A helical minibinder against cystatin F

The starting design is a 63-residue minibinder that lays two helices and their connecting loop against cystatin F, a cysteine protease inhibitor.

Target sequence: MRPAGALLAFCCLVSSTSSGPSPDFCSQDFNSGVKPGFPKTIKTDDPGVLKAARHSVEKFNNCTNDIFLFKESYISRALVQVVKGLKYMLEVEIGRTTCRKTTHHPLDNCDFQTNPDLKRILSCYTEVWVIPWLRKFEVPIIRCQ

Starting binder: NKELSEEEKKEILKEELERQFEALYEIMIEIVNEEDSDIKFTEKQKKFVKDKLEYLYELYENQ

The predicted pose of the binder on its target:
């Protein structure tokens, strides 16, 4: 199912461990050392959760060297916490698409790979920090396996 | 209220902060989701929520 494509994706993920020794995967900065609220469960179909998952996979694509773009495919768990903004903590699966990075296609227009040689799905944990009055988001953590 | 110990004052503040942060969850989620909704917030309303959150965060840091 995944001999050549999985090997390439796996090598790219292993190669992206060049960002692995750096805990600030693509140089993320945040200062949420104090937790004023408690994490609460939020519906995985909440519009903010869906956007946070998209932000995370966009960060993944910008920080890894796969030939094809990945896209969020399934959110299994979502927590939200009030901090200096909202922090989403998501468990999300991302899958390789048929869109090549060089074409810059919008992810909404990208279909998942169905060719077993190219199909690749990763299980990820991600944290996304949204600051609405600055119209800003950050993805300080995305860890995939 | 008279002769409250520092520990009693700290516990009262903690309980009040927890209530105030709990009250902010839904409004913060609605503000973040504004563009996906027919309900919009004015800049004045957003500033009010922002100022409230910053105030609560300062109190939290000082406990």
């Amino acid at each position: 199912m995944r001999p050549a494509g999985a090997l390439l994706a796996f090598c790219c993920l292993v190669s992206s461990t060049s960002s692995g020794p750096s805990p600030d995967f693509c140089s993320q900065d945040f200062n949420s050392g104090v937790k004023p609220g408690f994490p609460k469960t939020i519906k995985t179909d909440d519009p903010g959760v869906l956007k946070a998952a998209r932000h995370s996979v966009e960060k993944f694509n910008n920080c890894t060297n796969d030939i094809f773009l990945f896209k969020e495919s399934y959110i299994s768990r979502a927590l939200v916490q009030v901090v200096k903004g909202l922090k989403y903590m998501l468990e999300v699966e991302i899958g390789r698409t048929t869109c090549r990075k060089t074409t810059h296609h919008p992810l909404d227009n990208c279909d998942f790979q169905t060719n077993p040689d190219l199909k690749r799905i990763l299980s990820c944990y991600t944290e996304v920090w949204v600051i609405p009055w600055l119209r800003k988001f950050e993805v300080p953590i995305i860890r995939c396996q | 209220n008279k002769e409250l110990s520092e520990e009693e004052k700290k516990e009262i503040l903690k309980e009040e902060l927890e209530r105030q942060f709990e009250a902010l969850y839904e409004i913060m989620i609605e503000i973040v989701n504004e563009e996906d909704s027919d309900i919009k917030f004015t800049e004045k309303q957003k500033k009010f929520v922002k100022d409230k959150l910053e105030y609560l965060y300062e109190l939290y840091e000082n406990q």

The binder's first helix sets Phe21, Tyr25 and Met28 along a largely hydrophobic target surface that includes Pro36, Val80, Val82, Leu86 and Pro132. Binder Asn33 hydrogen-bonds to target Asp46 and Gly48, and the acidic loop pairs with target Lys51. On the second helix, Lys50 and Leu53 rest against target Trp133, while Tyr57 and Tyr60 meet target Pro36. All structures and effects on binding here are computed, so they are plausible estimates rather than measurements.

1. The first step, E35L/Y57E, is predicted to weaken binding greatly. Binder Glu35 loses the charge that pairs with target Lys51, and the Tyr57 ring, which lies against target Pro36 and Lys84, becomes a carboxylate. Either could be costly, but the variant cannot be placed reliably, so its contacts are unknown.

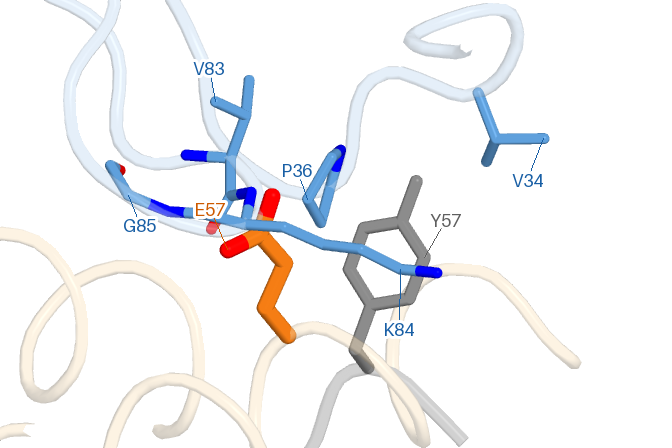
Y57E laid onto the earlier pose, with the old side chain gray, the new one orange, and target residues including Pro36 and Lys84 blue. Throughout, dashed lines are the polar contacts of just the one model drawn; the text follows the consensus of the predictions, so the two can differ.

2. With E18K, predicted binding weakens sharply. Binder Glu18, on the first helix, only grazes target Phe38, and the variant has no dependable pose. The charge reversal may matter, but the contacts do not explain the loss.

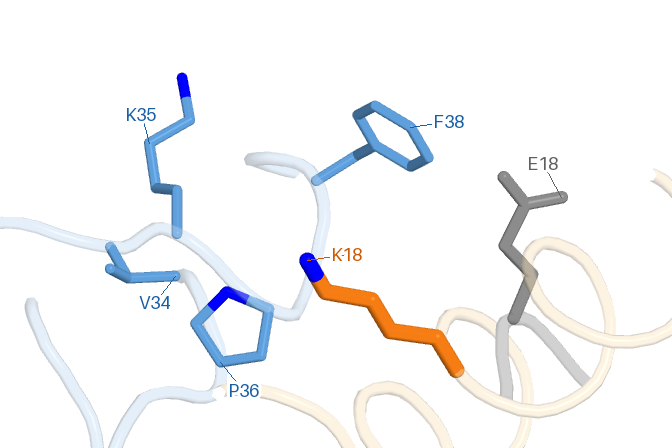
E18K overlaid on the earlier pose, near target Val34, Lys35, Pro36 and Phe38.

3. Y57M is predicted to strengthen binding and is carried forward. The methionine keeps the contact with target Pro36 and trades Lys84 for Val34 and Val83. A flexible, nonpolar chain probably fits among these small hydrophobic residues better than a rigid ring. Elsewhere, binder Met28 gains target Val82 and binder Glu61 gains target Val34, while binder Val32 loses target Leu86.

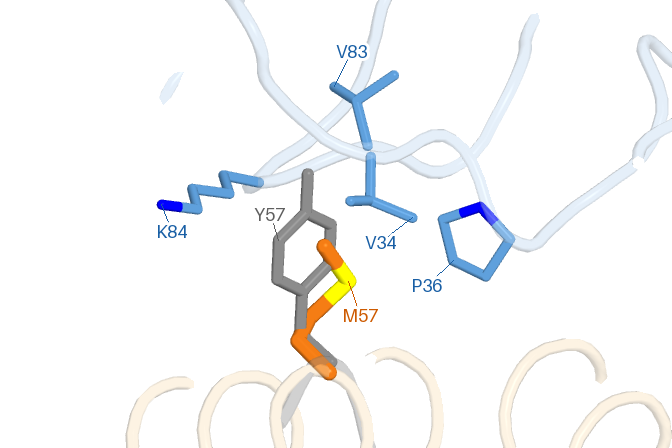
Y57M among target Val34, Pro36, Val83 and Lys84.

4. Y25F/M57Y is expected to weaken binding severely. Binder Tyr25, which lies across target Lys40 and Val80 to Val82, loses its hydroxyl, and the previous gain is undone. The result is simply the starting design with Phe25, yet it finds no clear placement. That casts suspicion on phenylalanine, though the contacts do not say why.

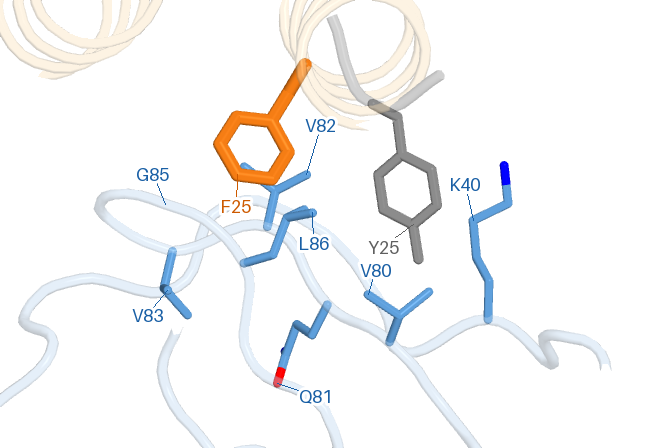
Y25F superimposed on the earlier pose, beside target Lys40, Val80, Gln81 and Val82.

5. V32W/N33Y/M57I is predicted to weaken binding. The new tryptophan reaches a broad target patch including Lys51, His55, Tyr88 and Val130, but the binder shifts. Its Tyr33 hydrogen-bonds to the backbone of target Pro47 in place of Asp46 and Gly48, its Ile57 holds only target Val83, and its Phe21 leaves target Pro36. The added bulk may buy new contacts by displacing better ones.

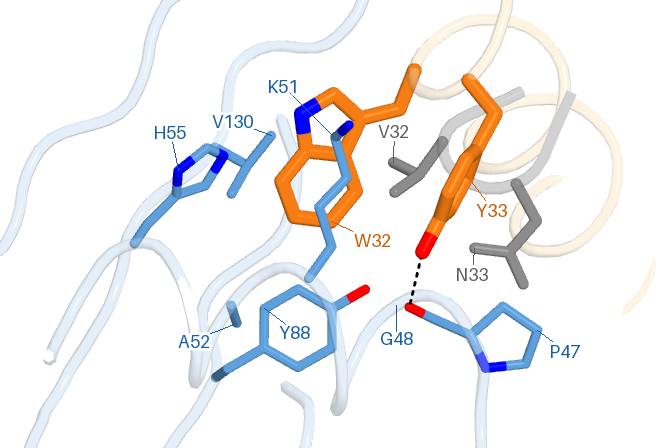
V32W/N33Y with target Pro47, Gly48, Lys51, His55, Tyr88 and Val130.

6. For E22H/K50E/Y60R, the prediction is much weaker binding. Three interactions are altered at once: binder Glu22's salt bridge to target Lys40, binder Lys50's contact with target Trp133, and binder Tyr60's cover over target Val34 and Pro36. With no trustworthy pose, their shares cannot be separated.

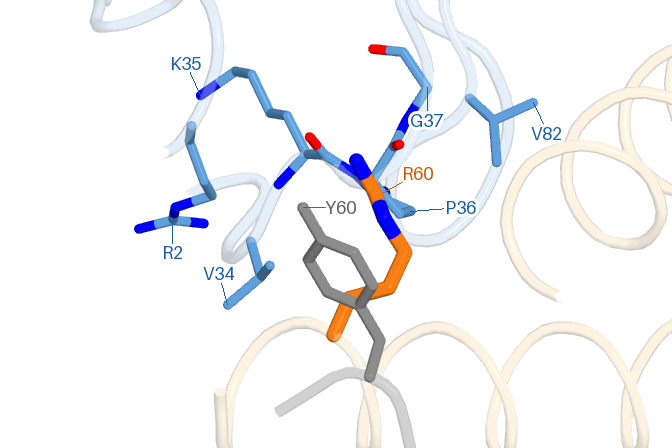
Y60R laid onto the earlier pose, near target Val34, Lys35 and Pro36.

7. K50F alone is predicted to weaken binding greatly, leaving the pose uncertain. Binder Lys50 lies against target Trp133, where an aromatic partner might seem a natural fit. Lysine, however, offers an indole both a flexible aliphatic stem and a positive charge, and either may be what phenylalanine lacks.

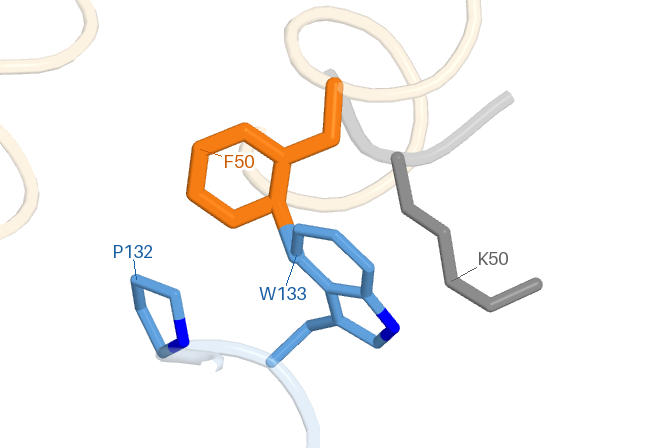
K50F beside target Pro132 and Trp133.

8. Modelled binding weakens steeply with E22W/K50M, and no reliable complex emerges. Tryptophan cannot replace binder Glu22's salt bridge to target Lys40, while methionine offers target Trp133 a flexible chain without the charge. This fits a role for the charge of binder Lys50 but does not isolate it.

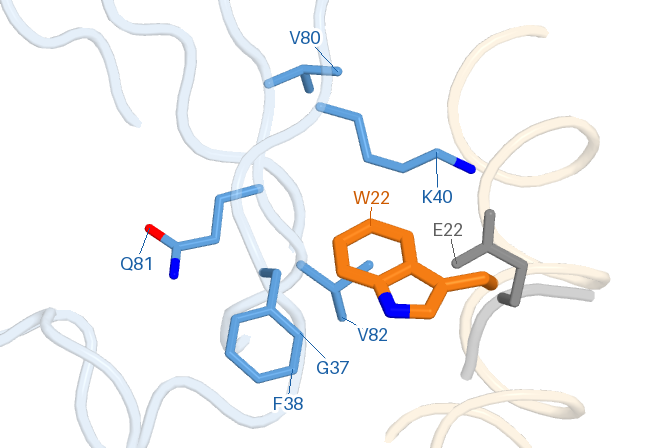
E22W overlaid on the earlier pose, with target Phe38, Lys40 and Val80 to Val82.

9. Y25I/I31M is predicted to strengthen binding, and both edits join Met57 in the best design so far. Binder Ile25 retains the tyrosine's target neighbors and adds Leu86, while binder Met31 extends from target Pro132 to Trp133 as well. Binder Glu26 also gains a salt bridge to target Lys40. Better nonpolar packing is plausible at both edited sites, so neither can claim the gain alone.

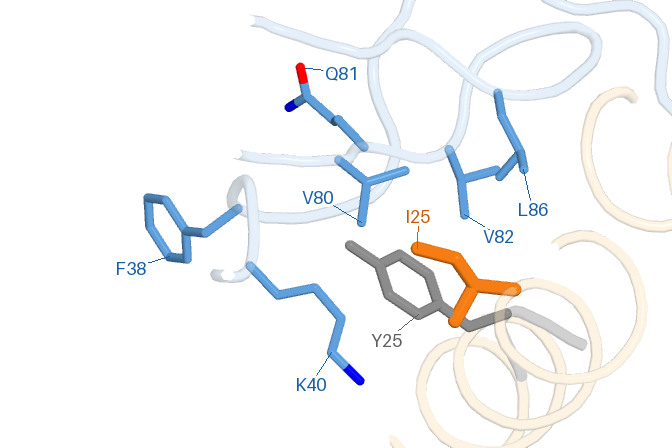
Y25I with target Lys40, Val80, Gln81, Val82 and Leu86.

10. A large weakening of binding is predicted for V32L/E34D/E61L. Beforehand, binder Val32 touches target Pro132 and makes a backbone hydrogen bond to target Lys51, binder Glu34 pairs with target Arg135, and binder Glu61 meets target Val34. Leucine may crowd the first site, or aspartate fall short of the arginine, but the pose is too uncertain to tell.

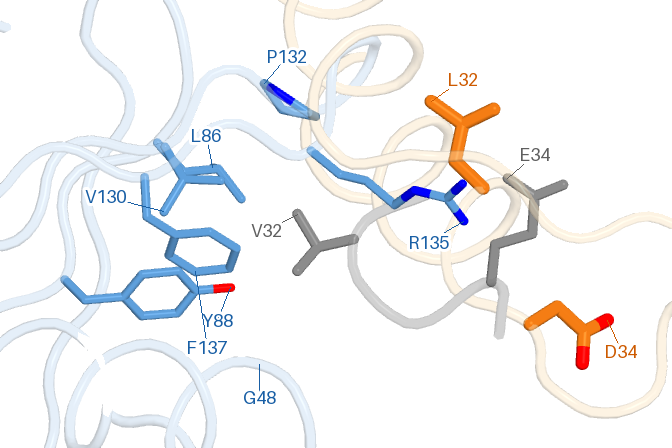
V32L/E34D superimposed on the earlier pose, near target Leu86, Tyr88, Pro132 and Arg135.

11. E34D/Y60W is expected to weaken binding drastically. It shortens the loop acid facing target Arg135 and enlarges the ring over target Val34 and Pro36, with no dependable placement resulting. E34D is common to this step and the last, which makes it suspect, though it has company both times.

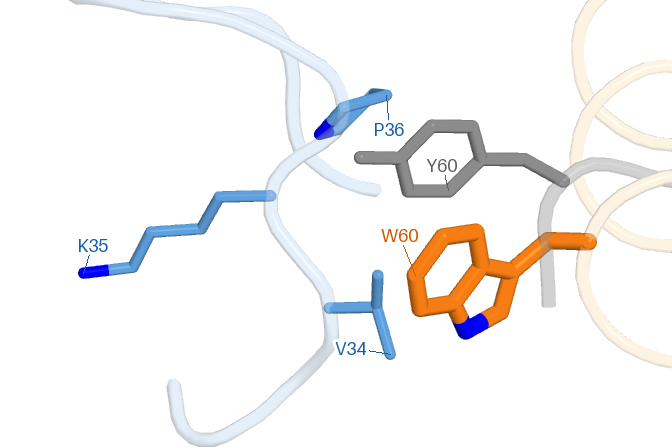
Y60W laid onto the earlier pose, beside target Val34, Lys35 and Pro36.

12. Together, I25K/E35D/D36E are predicted to strengthen binding, and all three are kept. In the binder's loop, Asp35 pairs with target Arg135 and Glu36 with target Lys51, just as their predecessors do. Binder Lys25 keeps only target Val82, and binder Glu26 loses its bridge to target Lys40. The new acid lengths may improve salt-bridge geometry, but the contacts themselves do not account for the gain.

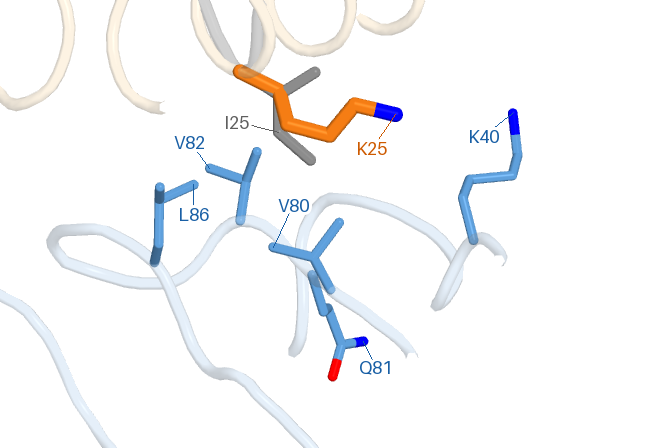
I25K with target Lys40, Val80, Val82 and Leu86.

13. K25Y leaves predicted binding about the same, so the lysine stays. Tyrosine spreads beyond target Val82 to Lys40, Val80 and Leu86, and binder Ile29 also picks up that leucine. Covering more surface here apparently brings little net benefit.

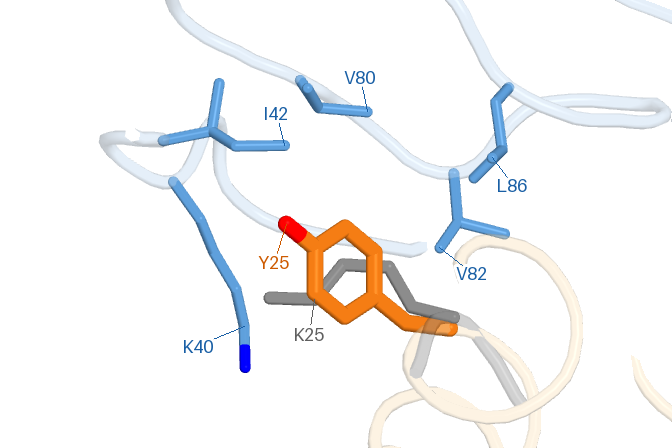
K25Y among target Lys40, Ile42, Val80, Val82 and Leu86.

14. Y60L is predicted to weaken binding greatly, and the binder no longer has a clear seat. Leucine is hydrophobic too, so target Val34 and Pro36 seem to need something more particular from binder Tyr60, perhaps its flat ring against the proline.

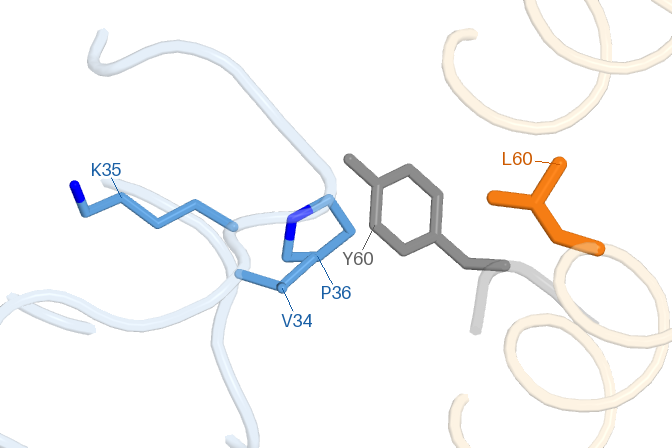
Y60L overlaid on the earlier pose, next to target Val34, Lys35 and Pro36.

15. With D35E/K50L/Y60L, computed binding is far weaker and the pose unresolved. Y60L could suffice, given the previous step. That obscures any effect of lengthening the acid facing target Arg135 or replacing the lysine beside target Trp133.

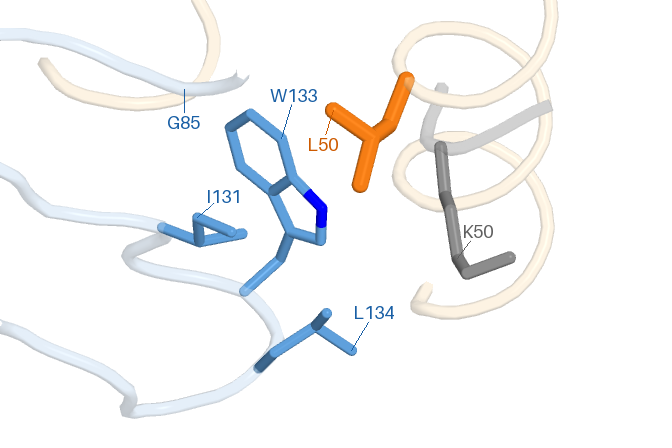
K50L near target Gly85, Ile131, Trp133 and Leu134.

16. K25E is predicted to leave binding essentially unchanged and is not kept. The glutamate holds target Val82 and adds a salt bridge to target Lys40, while binder Met57 regains target Val34. The ion pair may only repay the cost of shedding water, and this position evidently accepts either charge.

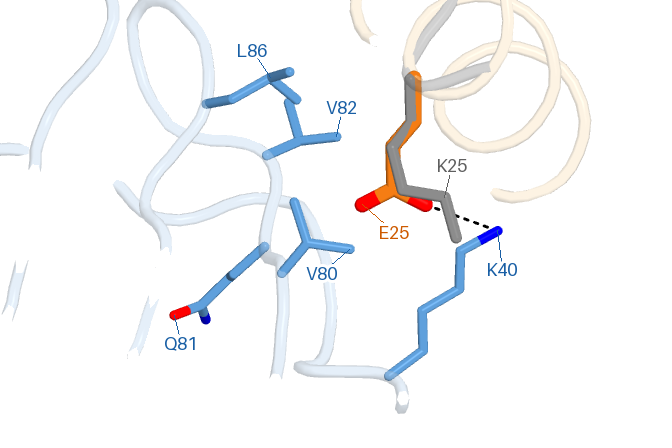
K25E with target Lys40, Val80, Gln81 and Val82.

The best design overall comes from step 12. It carries Y25K/I31M/E35D/D36E/Y57M and is predicted to bind far more strongly than the start, with a confidently modelled interface.

Final binder: NKELSEEEKKEILKEELERQFEALKEIMIEMVNEDESDIKFTEKQKKFVKDKLEYLMELYENQ

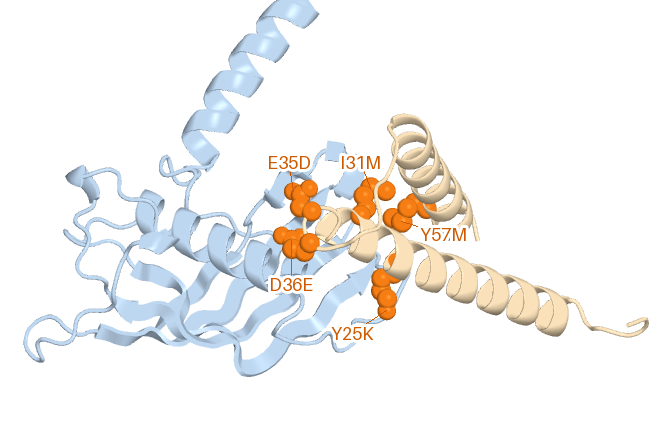
The whole final complex, with the target pale blue, the binder pale orange, and side chains that differ from the start as orange spheres.

The predictions favor a binder that covers two hydrophobic patches on cystatin F. Around target Val34, Pro36, Val82 and Val83, the binder uses Phe21, a flexible methionine at 57 and tyrosine at 60. Around target Pro132 and Trp133, it uses Met28, Met31, Val32, Leu53 and lysine at 50. Polar contacts border this second patch: binder Asn33 bonds to target Asp46 and Gly48, and acids at binder positions 34 to 36 meet target Arg135 and Lys51.

Single edits give the firmest support to binder Met57, Tyr60, Lys50 and Glu18, while position 25 accepts lysine, tyrosine or glutamate about equally. The predictions argue against lysine at 18, phenylalanine at 50 and leucine at 60, and less certainly against extra bulk at 32 and 33, a shorter acid at 34 or phenylalanine at 25. Added contacts alone do not promise stronger predicted binding, particularly when they shift the binder's pose.